Q: A phenylalanine in one of the target's loops touches both helices of a 68-residue minibinder. The target is an HTH-type transcriptional regulator of the XRE family, or possibly one domain of it.

Target: MIGYRIKELRKEKDITQKELATFLGLTPKMISFYEKEERFPPHDIILKLSDFFNVSTDYLLGKVNVKNIDNLSELELIENLNFSDDIKEALKLISELSPSSQEKMFKIAKVFLEEELNEKK

Starting binder: SKEEREETARRLKEAKEENMETIVAFSEARQNGAPKEEIREAEIISAIATGEVIMLMQMARELERAAQ

A model of the two together, with the target as the first chain:
């Protein structure tokens, strides 16, 4: 998904792969690799793309379907997440709890997740 | 208090950095066609990290409002 979004954003600015590469200090071949999803961009490139195109890293990485999330309410943000529906429903319910209760729930969830990952060894 | 706002801001910055790493892992697993179980695991990890970011954003807003 990230490759499609890079290509779409580049075309919206009406620039070539060579021009984008020049702005980012990359080669045109590297831009082509990312757009075709033959390579996954490293973190620093994702950050440079986010800054250059003025979109969230969340949008580039396919976490959300909106380019910028700064003006969204918590519920609107959760609705725009590209998670499965059961996960989004859980996040909505958790978001209605006090911050203290939410913090406890996330700590407990991390403990159970770590135990499950270790048991697969 | 000023200390609470500064601590919450520090936690939020750290949580955003951690969350980005989980999103990268989830996105990369999906792009590379990882087994369904690995993709779901990466999704759950990223969902927990996302929930923490949202919680800390709420806390930061409340502390800012209380400081006025």
């Amino acid at each position: 998904m990230i490759g499609y979004r890079i290509k779409e954003l580049r075309k919206e600015k009406d620039i070539t792969q060579k021009e984008l590469a020049t702005f980012l200090g990359l080669t045109p071949k590297m831009i082509s690799f990312y757009e075709k999803e033959e390579r996954f961009p490293p973190h620093d490139i994702i950050l440079k793309l986010s800054d250059f195109f003025n979109v969230s890293t969340d949008y580039l990485l396919g976490k959300v379907n909106v380019k910028n999330i700064d003006n969204l309410s918590e519920l609107e943000l959760i609705e725009n997440l590209n998670f499965s529906d059961d996960i989004k429903e859980a996040l909505k319910l958790i978001s209605e709890l006090s911050p203290s209760s939410q913090e406890k729930m996330f700590k407990i969830a991390k403990v159970f997740l770590e135990e499950e990952l270790n048991e697969k060894k | 208090s000023k200390e609470e706002r500064e601590e919450t801001a520090r936690r939020l910055k750290e949580a955003k950095e951690e969350n980005m790493e989980t999103i990268v892992a989830f996105s990369e697993a999906r792009q590379n066609g990882a087994p369904k179980e690995e993709i779901r695991e990466a999704e759950i990890i990223s969902a927990i990290a996302t929930g923490e970011v949202i919680m800390l954003m709420q806390m930061a807003r409340e502390l800012e409002r209380a400081a006025q």

How do they meet?

A: That residue is the target's Phe83. Binder helix 1 also lies against Phe40, His43 and Leu61, while helix 2 reaches Leu77, Phe106 and Leu113. All structures and outcomes here are computed, not measured in a laboratory. Each mutant changes one binder residue in the template, the best design so far.

Q: Is Ile54Val, in helix 2, something I'd regret ordering?

A: Not really; predicted binding is unchanged. Isoleucine touches the target's Glu74, Leu77 and Ile78, whereas the shorter valine keeps only Glu74. That extra hydrophobic reach seems dispensable, though the template stays as it is.

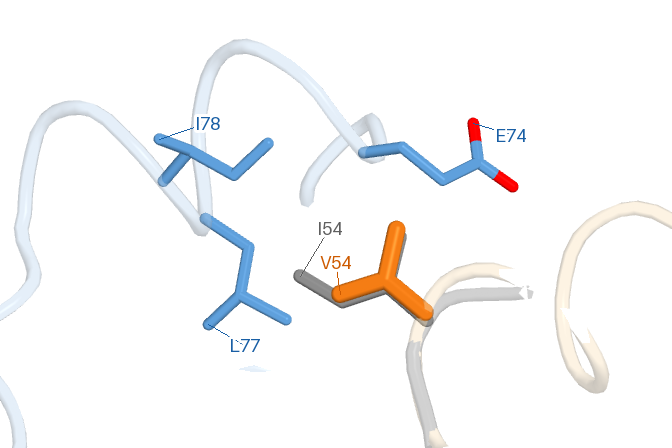
Ile54Val near the target's Glu74, Leu77 and Ile78, with the old side chain gray, the new one orange and target residues blue. Throughout, dashed lines are the polar contacts of just the one model drawn; the text counts only contacts that most of the models share.

Q: Is Arg30Trp, in helix 1, a gain or a loss?

A: Seemingly neither; the prediction is a wash. Arginine only grazes the target's Asn82, and tryptophan finds no lasting partner, so there is apparently little at stake here.

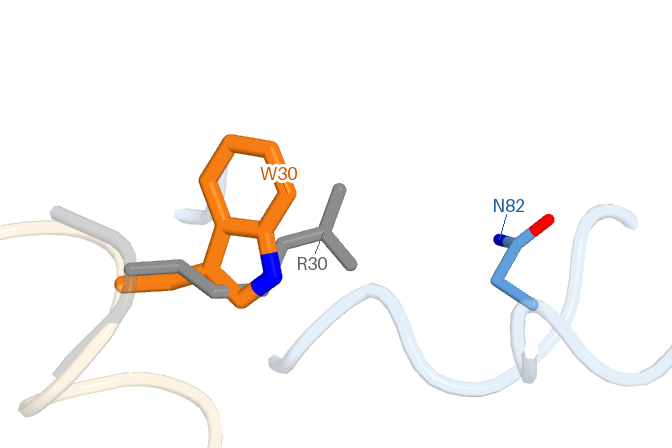
Arg30Trp beside the target's Asn82.

Q: With Glu41Leu in helix 2, would the binder hold on more firmly?

A: No, about as firmly as before, by prediction. Leucine keeps glutamate's contact with the target's Leu117 but cannot form its salt bridge to Lys120, suggesting that this charge pair contributes little.

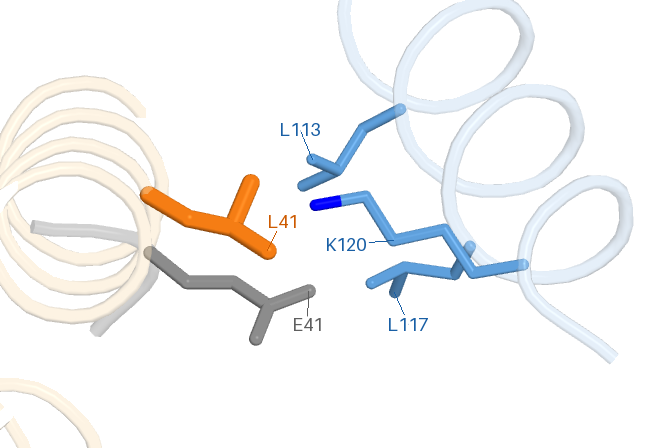
Glu41Leu with the target's Leu113, Leu117 and Lys120.

Q: Would Phe26Trp, in helix 1, leave the binder binding any differently?

A: Yes, it is predicted to bind more strongly. Phenylalanine touches only the target's Phe83; tryptophan keeps that aromatic partner and adds Lys63 and Asn82. Its broader ring probably helps by spanning two target loops. The binder's Gln31 also gains contact with Phe40. This mutant becomes the template.

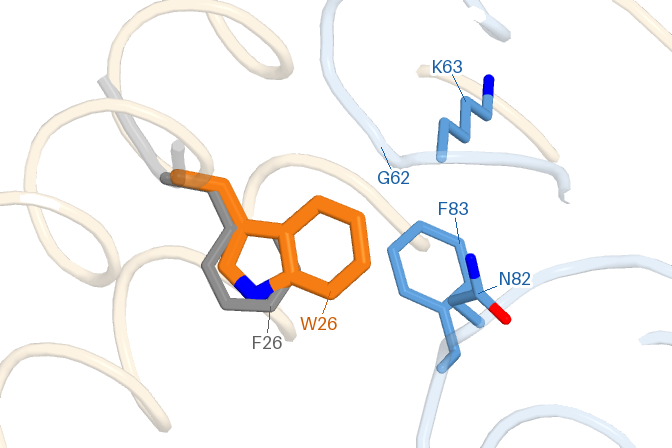
Phe26Trp among the target's Gly62, Lys63, Asn82 and Phe83.

Q: Would Val24Gln, in helix 1, bind less well than this template?

A: No, it is expected to bind about as well. Glutamine retains valine's contacts with the target's His43 and Leu61, reaches Ile46 and hydrogen-bonds to His43. The cost of drawing a polar group out of water may offset those gains. Valine stays.

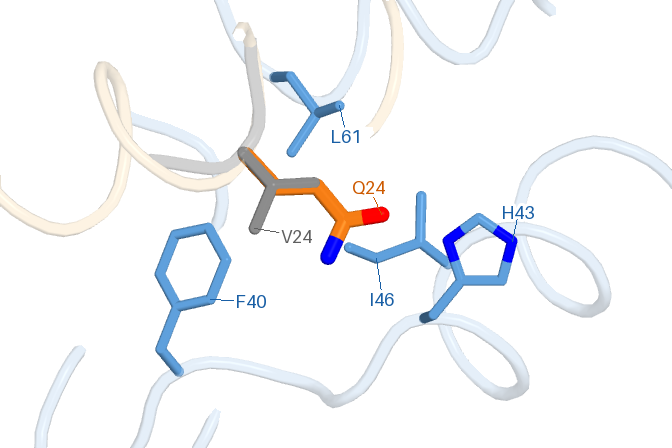
Val24Gln with the target's Phe40, His43, Ile46 and Leu61.

Q: Is Ser27Arg, also in helix 1, tolerated without loss of affinity?

A: No, predicted affinity falls sharply. Serine nestles against the target's Phe40 and Leu61 and hydrogen-bonds to the Leu61 backbone. Arginine instead bonds to the backbone of Gly62 and Lys63 and touches Val64. The binder shifts, pulling its Met20 off Leu47 and its Ile23 off Leu61 and Lys63. Arginine appears too long for serine's niche, and is not kept.

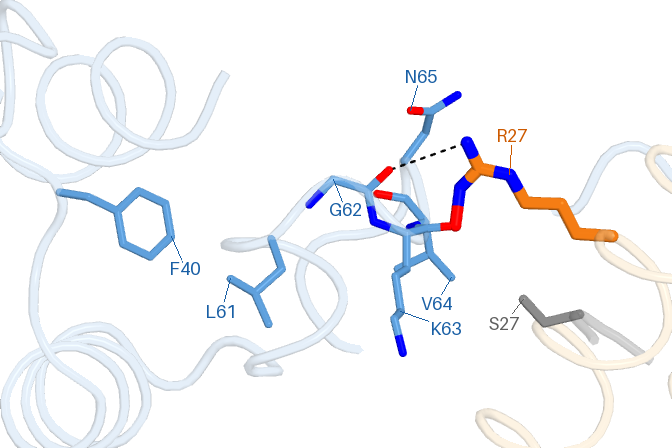
Ser27Arg with the target's Phe40, Leu61 and Gly62 through Asn65.

Q: Would I regret ordering Glu41Phe?

A: Not really; computed binding stays level. The ring gives up the salt bridge to the target's Lys120 and rests against Leu113, Glu116 and Leu117. Meanwhile the binder's Ile48 trades Lys110 for Leu113. Wider hydrophobic coverage brings no evident benefit.

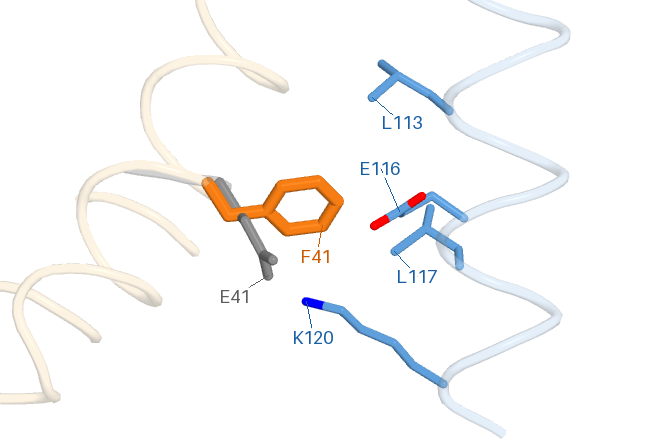
Glu41Phe with the target's Leu113, Glu116, Leu117 and Lys120.

Q: Is Glu41Gln a gain or a loss?

A: Seemingly neither, in the predictions. Glutamine has nearly glutamate's shape without its charge, keeping the target's Leu117 while losing the Lys120 bridge. This is cleaner evidence that the charge is optional. Glu41 remains.

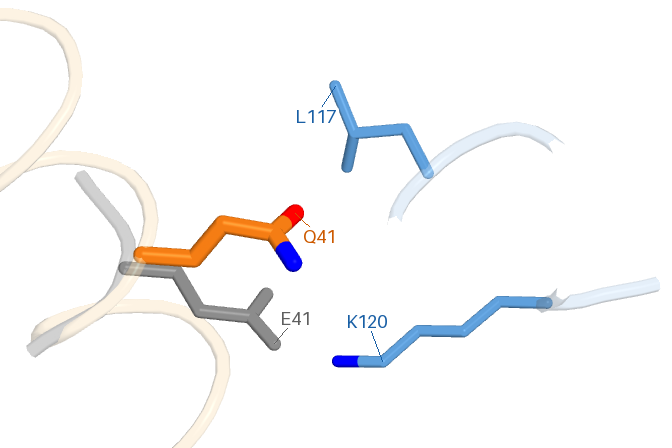
Glu41Gln beside the target's Leu117 and Lys120.

Q: Would Ile23Gly, in helix 1, give a firmer hold?

A: Yes, the modelled hold is firmer. Isoleucine leans on the target's Leu61 and Lys63, which glycine scarcely reaches, but its neighbours gain. The binder's Asn19 now hydrogen-bonds to Asp58 and Lys63, and Trp26 meets Gly62. Helix 2 gives up a little, including Arg40's hydrogen bond to the target's Ser84.

Glycine usually destabilizes a helix, but here removing the side chain may let helix 1 settle better against the target. The template now carries Gly23 and Trp26.

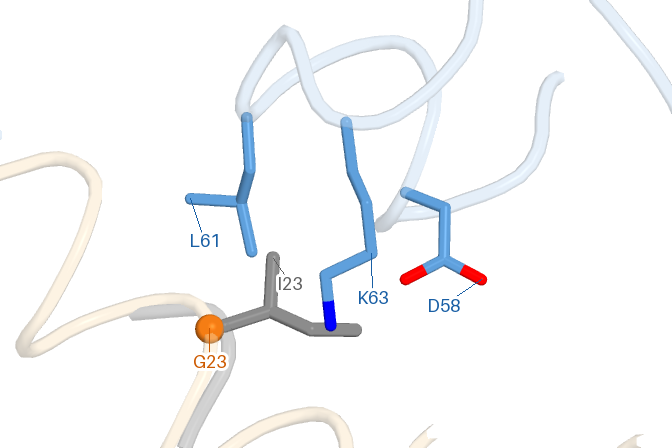
Ile23Gly with the target's Asp58, Leu61 and Lys63.

Q: Would Glu52Gln, in helix 2, make the binder bind any differently?

A: No, essentially no differently, as computed. Contact with the target's Phe106 survives, and the salt bridge to Lys110 becomes a hydrogen bond. Again, the charge looks unnecessary.

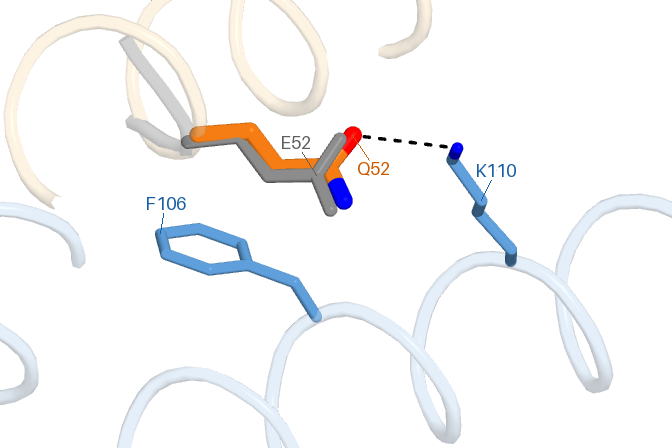
Glu52Gln beside the target's Phe106 and Lys110.

Q: Would Gly51Ala, in helix 2, bind less well than the template?

A: Yes, less well, the prediction says. Glycine sits just within reach of the target's Leu91 and Phe106, and alanine's methyl group presses on Phe106. Elsewhere, the binder's Trp26 loses Asn82, Ile48 loses Lys110, and Arg61 loses its bond to the Asp70 backbone. Its Glu41 also comes near the target's like-charged Glu116. Even a methyl may act as a wedge here, so glycine stays.

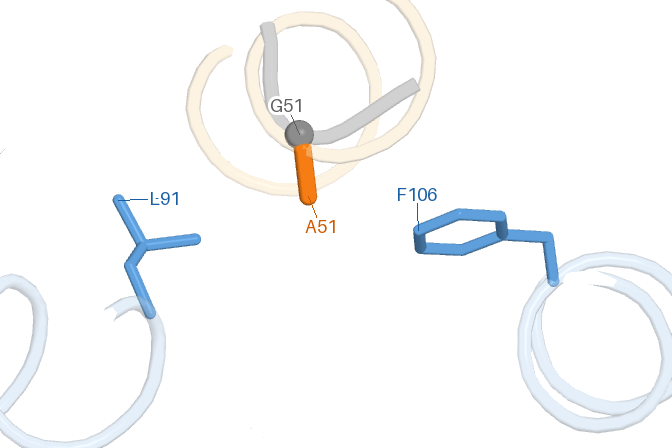
Gly51Ala with the target's Leu91 and Phe106.

Q: Is Ser27Asn tolerated without loss of affinity?

A: No, predicted affinity drops. Asparagine still touches the target's Phe40 but loses Leu61, including the backbone hydrogen bond, and the binder's Trp26 parts from Gly62 and Asn82. Being polar is apparently insufficient; serine's short reach seems to matter.

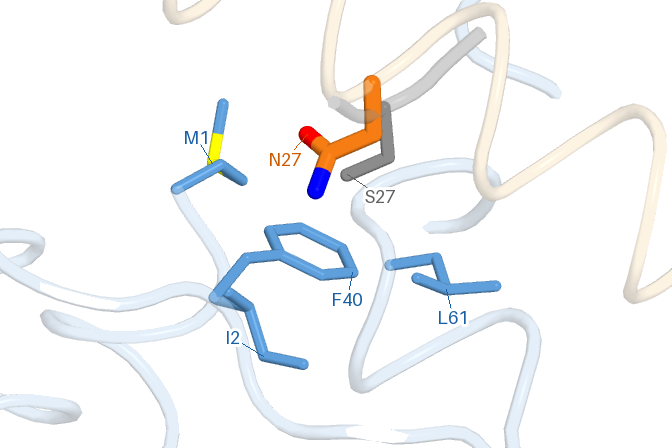
Ser27Asn with the target's Met1, Ile2, Phe40 and Leu61.

Q: Is Glu21Asp, in helix 1, an order I'd regret?

A: Not really; expected binding is the same. Glutamate only skims the target's His43, while the shorter aspartate hydrogen-bonds to it. As with Val24Gln, a new bond to this histidine brings no advantage, perhaps because water serves it equally well.

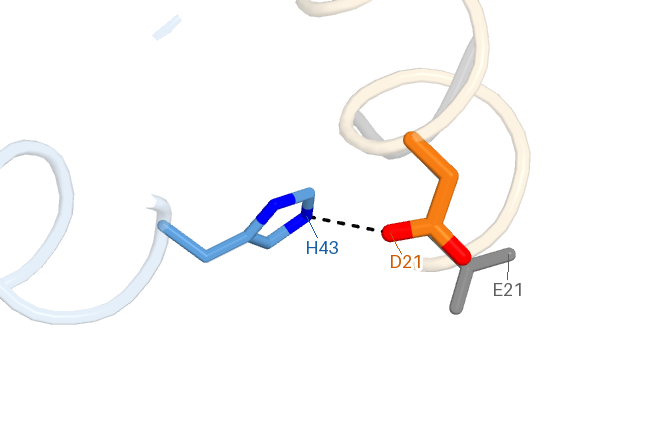
Glu21Asp beside the target's His43.

Q: Does Met20Gln, in helix 1, count as a gain or a loss?

A: Seemingly a wash, as modelled. Methionine covers the target's largely hydrophobic patch of His43, Ile46, Leu47 and Thr57, which polar glutamine hardly engages. The binder's Asn19 loses its bond to Asp58, while its Gln58 and Arg61 find new polar partners, including a salt bridge from Arg61 to Glu74. These might compensate, but the contacts give no clear explanation. Methionine stays.

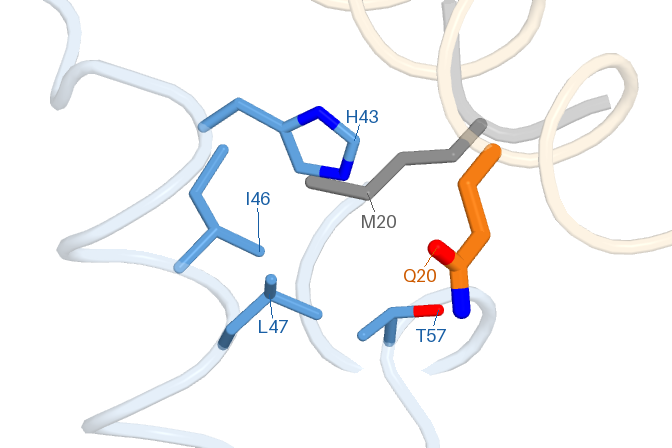
Met20Gln with the target's His43, Ile46, Leu47 and Thr57.

Q: With Gly23 now in the template, would Ser27Arg hold the target more firmly?

A: No, less firmly, by prediction. This time arginine touches the target's Phe40 and forms a salt bridge with Glu37, but the Leu61 backbone bond is again missing. The binder's Trp26 also loses Gly62 and Asn82, as it does with asparagine. A new charge pair apparently cannot replace serine's fit.

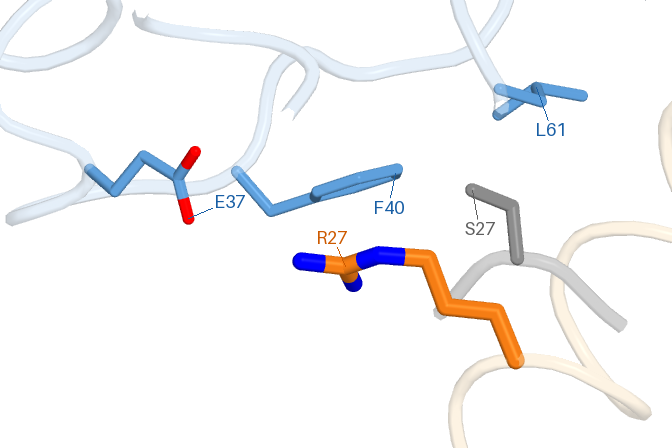
Ser27Arg with the target's Glu37, Phe40 and Leu61.

Q: Would Glu52Ser bind any differently from the template?

A: No, predicted binding is much the same. Serine loses the bridge to the target's Lys110 and only brushes Phe106, which the binder's Ile48 now contacts. Neither length nor charge seems essential at position 52, and glutamate is retained.

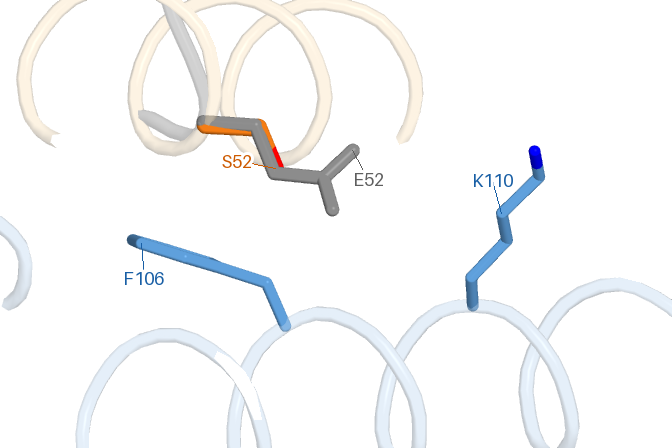
Glu52Ser beside the target's Phe106 and Lys110.

Q: Would Gly23Lys bind less well?

A: Yes, it is computed to bind less well. Lysine fills the space glycine leaves, touching the target's Asp58 and Lys63. Despite some new contacts elsewhere, the binder's Asn19 loses its hydrogen bonds to those residues, and Trp26 loses Gly62. These are the very gains that come with removing isoleucine, suggesting that bulk here obstructs the neighbours. Glycine stays.

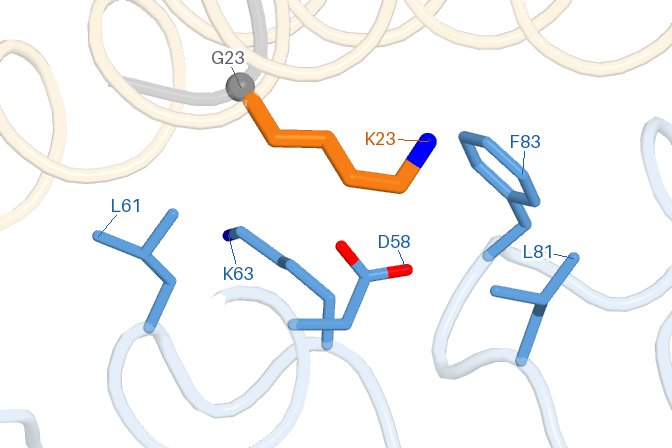
Gly23Lys with the target's Asp58, Leu61, Lys63, Leu81 and Phe83.

Q: Is Glu28Asp, in helix 1, tolerated?

A: Yes, with predicted affinity unchanged. Both acidic side chains lie against the target's Phe40, so the shorter one seems to reach far enough. The template is unaltered.

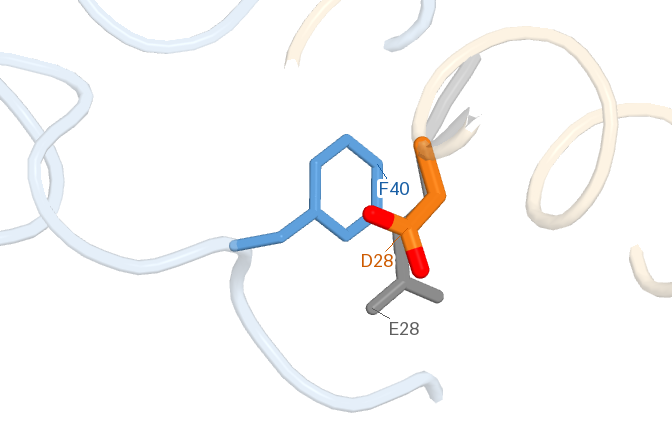
Glu28Asp beside the target's Phe40.

Q: Which design is best overall?

A: The one carrying Phe26Trp and Ile23Gly. It is predicted to bind far better than the starting binder, with a confidently modelled interface.

Final binder: SKEEREETARRLKEAKEENMETGVAWSEARQNGAPKEEIREAEIISAIATGEVIMLMQMARELERAAQ

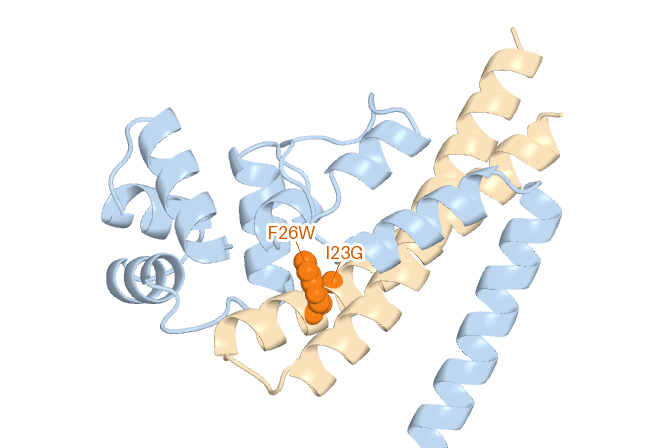
The final complex, with the target pale blue, the binder pale orange and the changed positions, Gly23 and Trp26, as orange spheres.

Q: What does this target want from a binder?

A: The predictions favor a close fit between helix 1 and the target's stretch from Leu61 to Lys63. That means tryptophan at binder position 26, bridging to Asn82 and Phe83; serine at 27, bonding to the Leu61 backbone; and glycine at 23, apparently leaving room for Asn19 to reach Asp58 and Lys63. In helix 2, they favor glycine at 51, facing Phe106.

The binder's Glu43, Ser46 and Ala47 also surround Phe83, and its Ile45, Ile48 and Met55 line the target helix running from Gln102 to Leu113, though none is tested by mutation. Binder positions 20, 21, 24, 28, 30, 41, 52 and 54 accept the replacements tried without predicted gain, and the salt bridges to Lys110 and Lys120 each look optional.

What the predictions disfavor is extra bulk at 23, 27 and 51, even when the larger side chain makes new contacts of its own.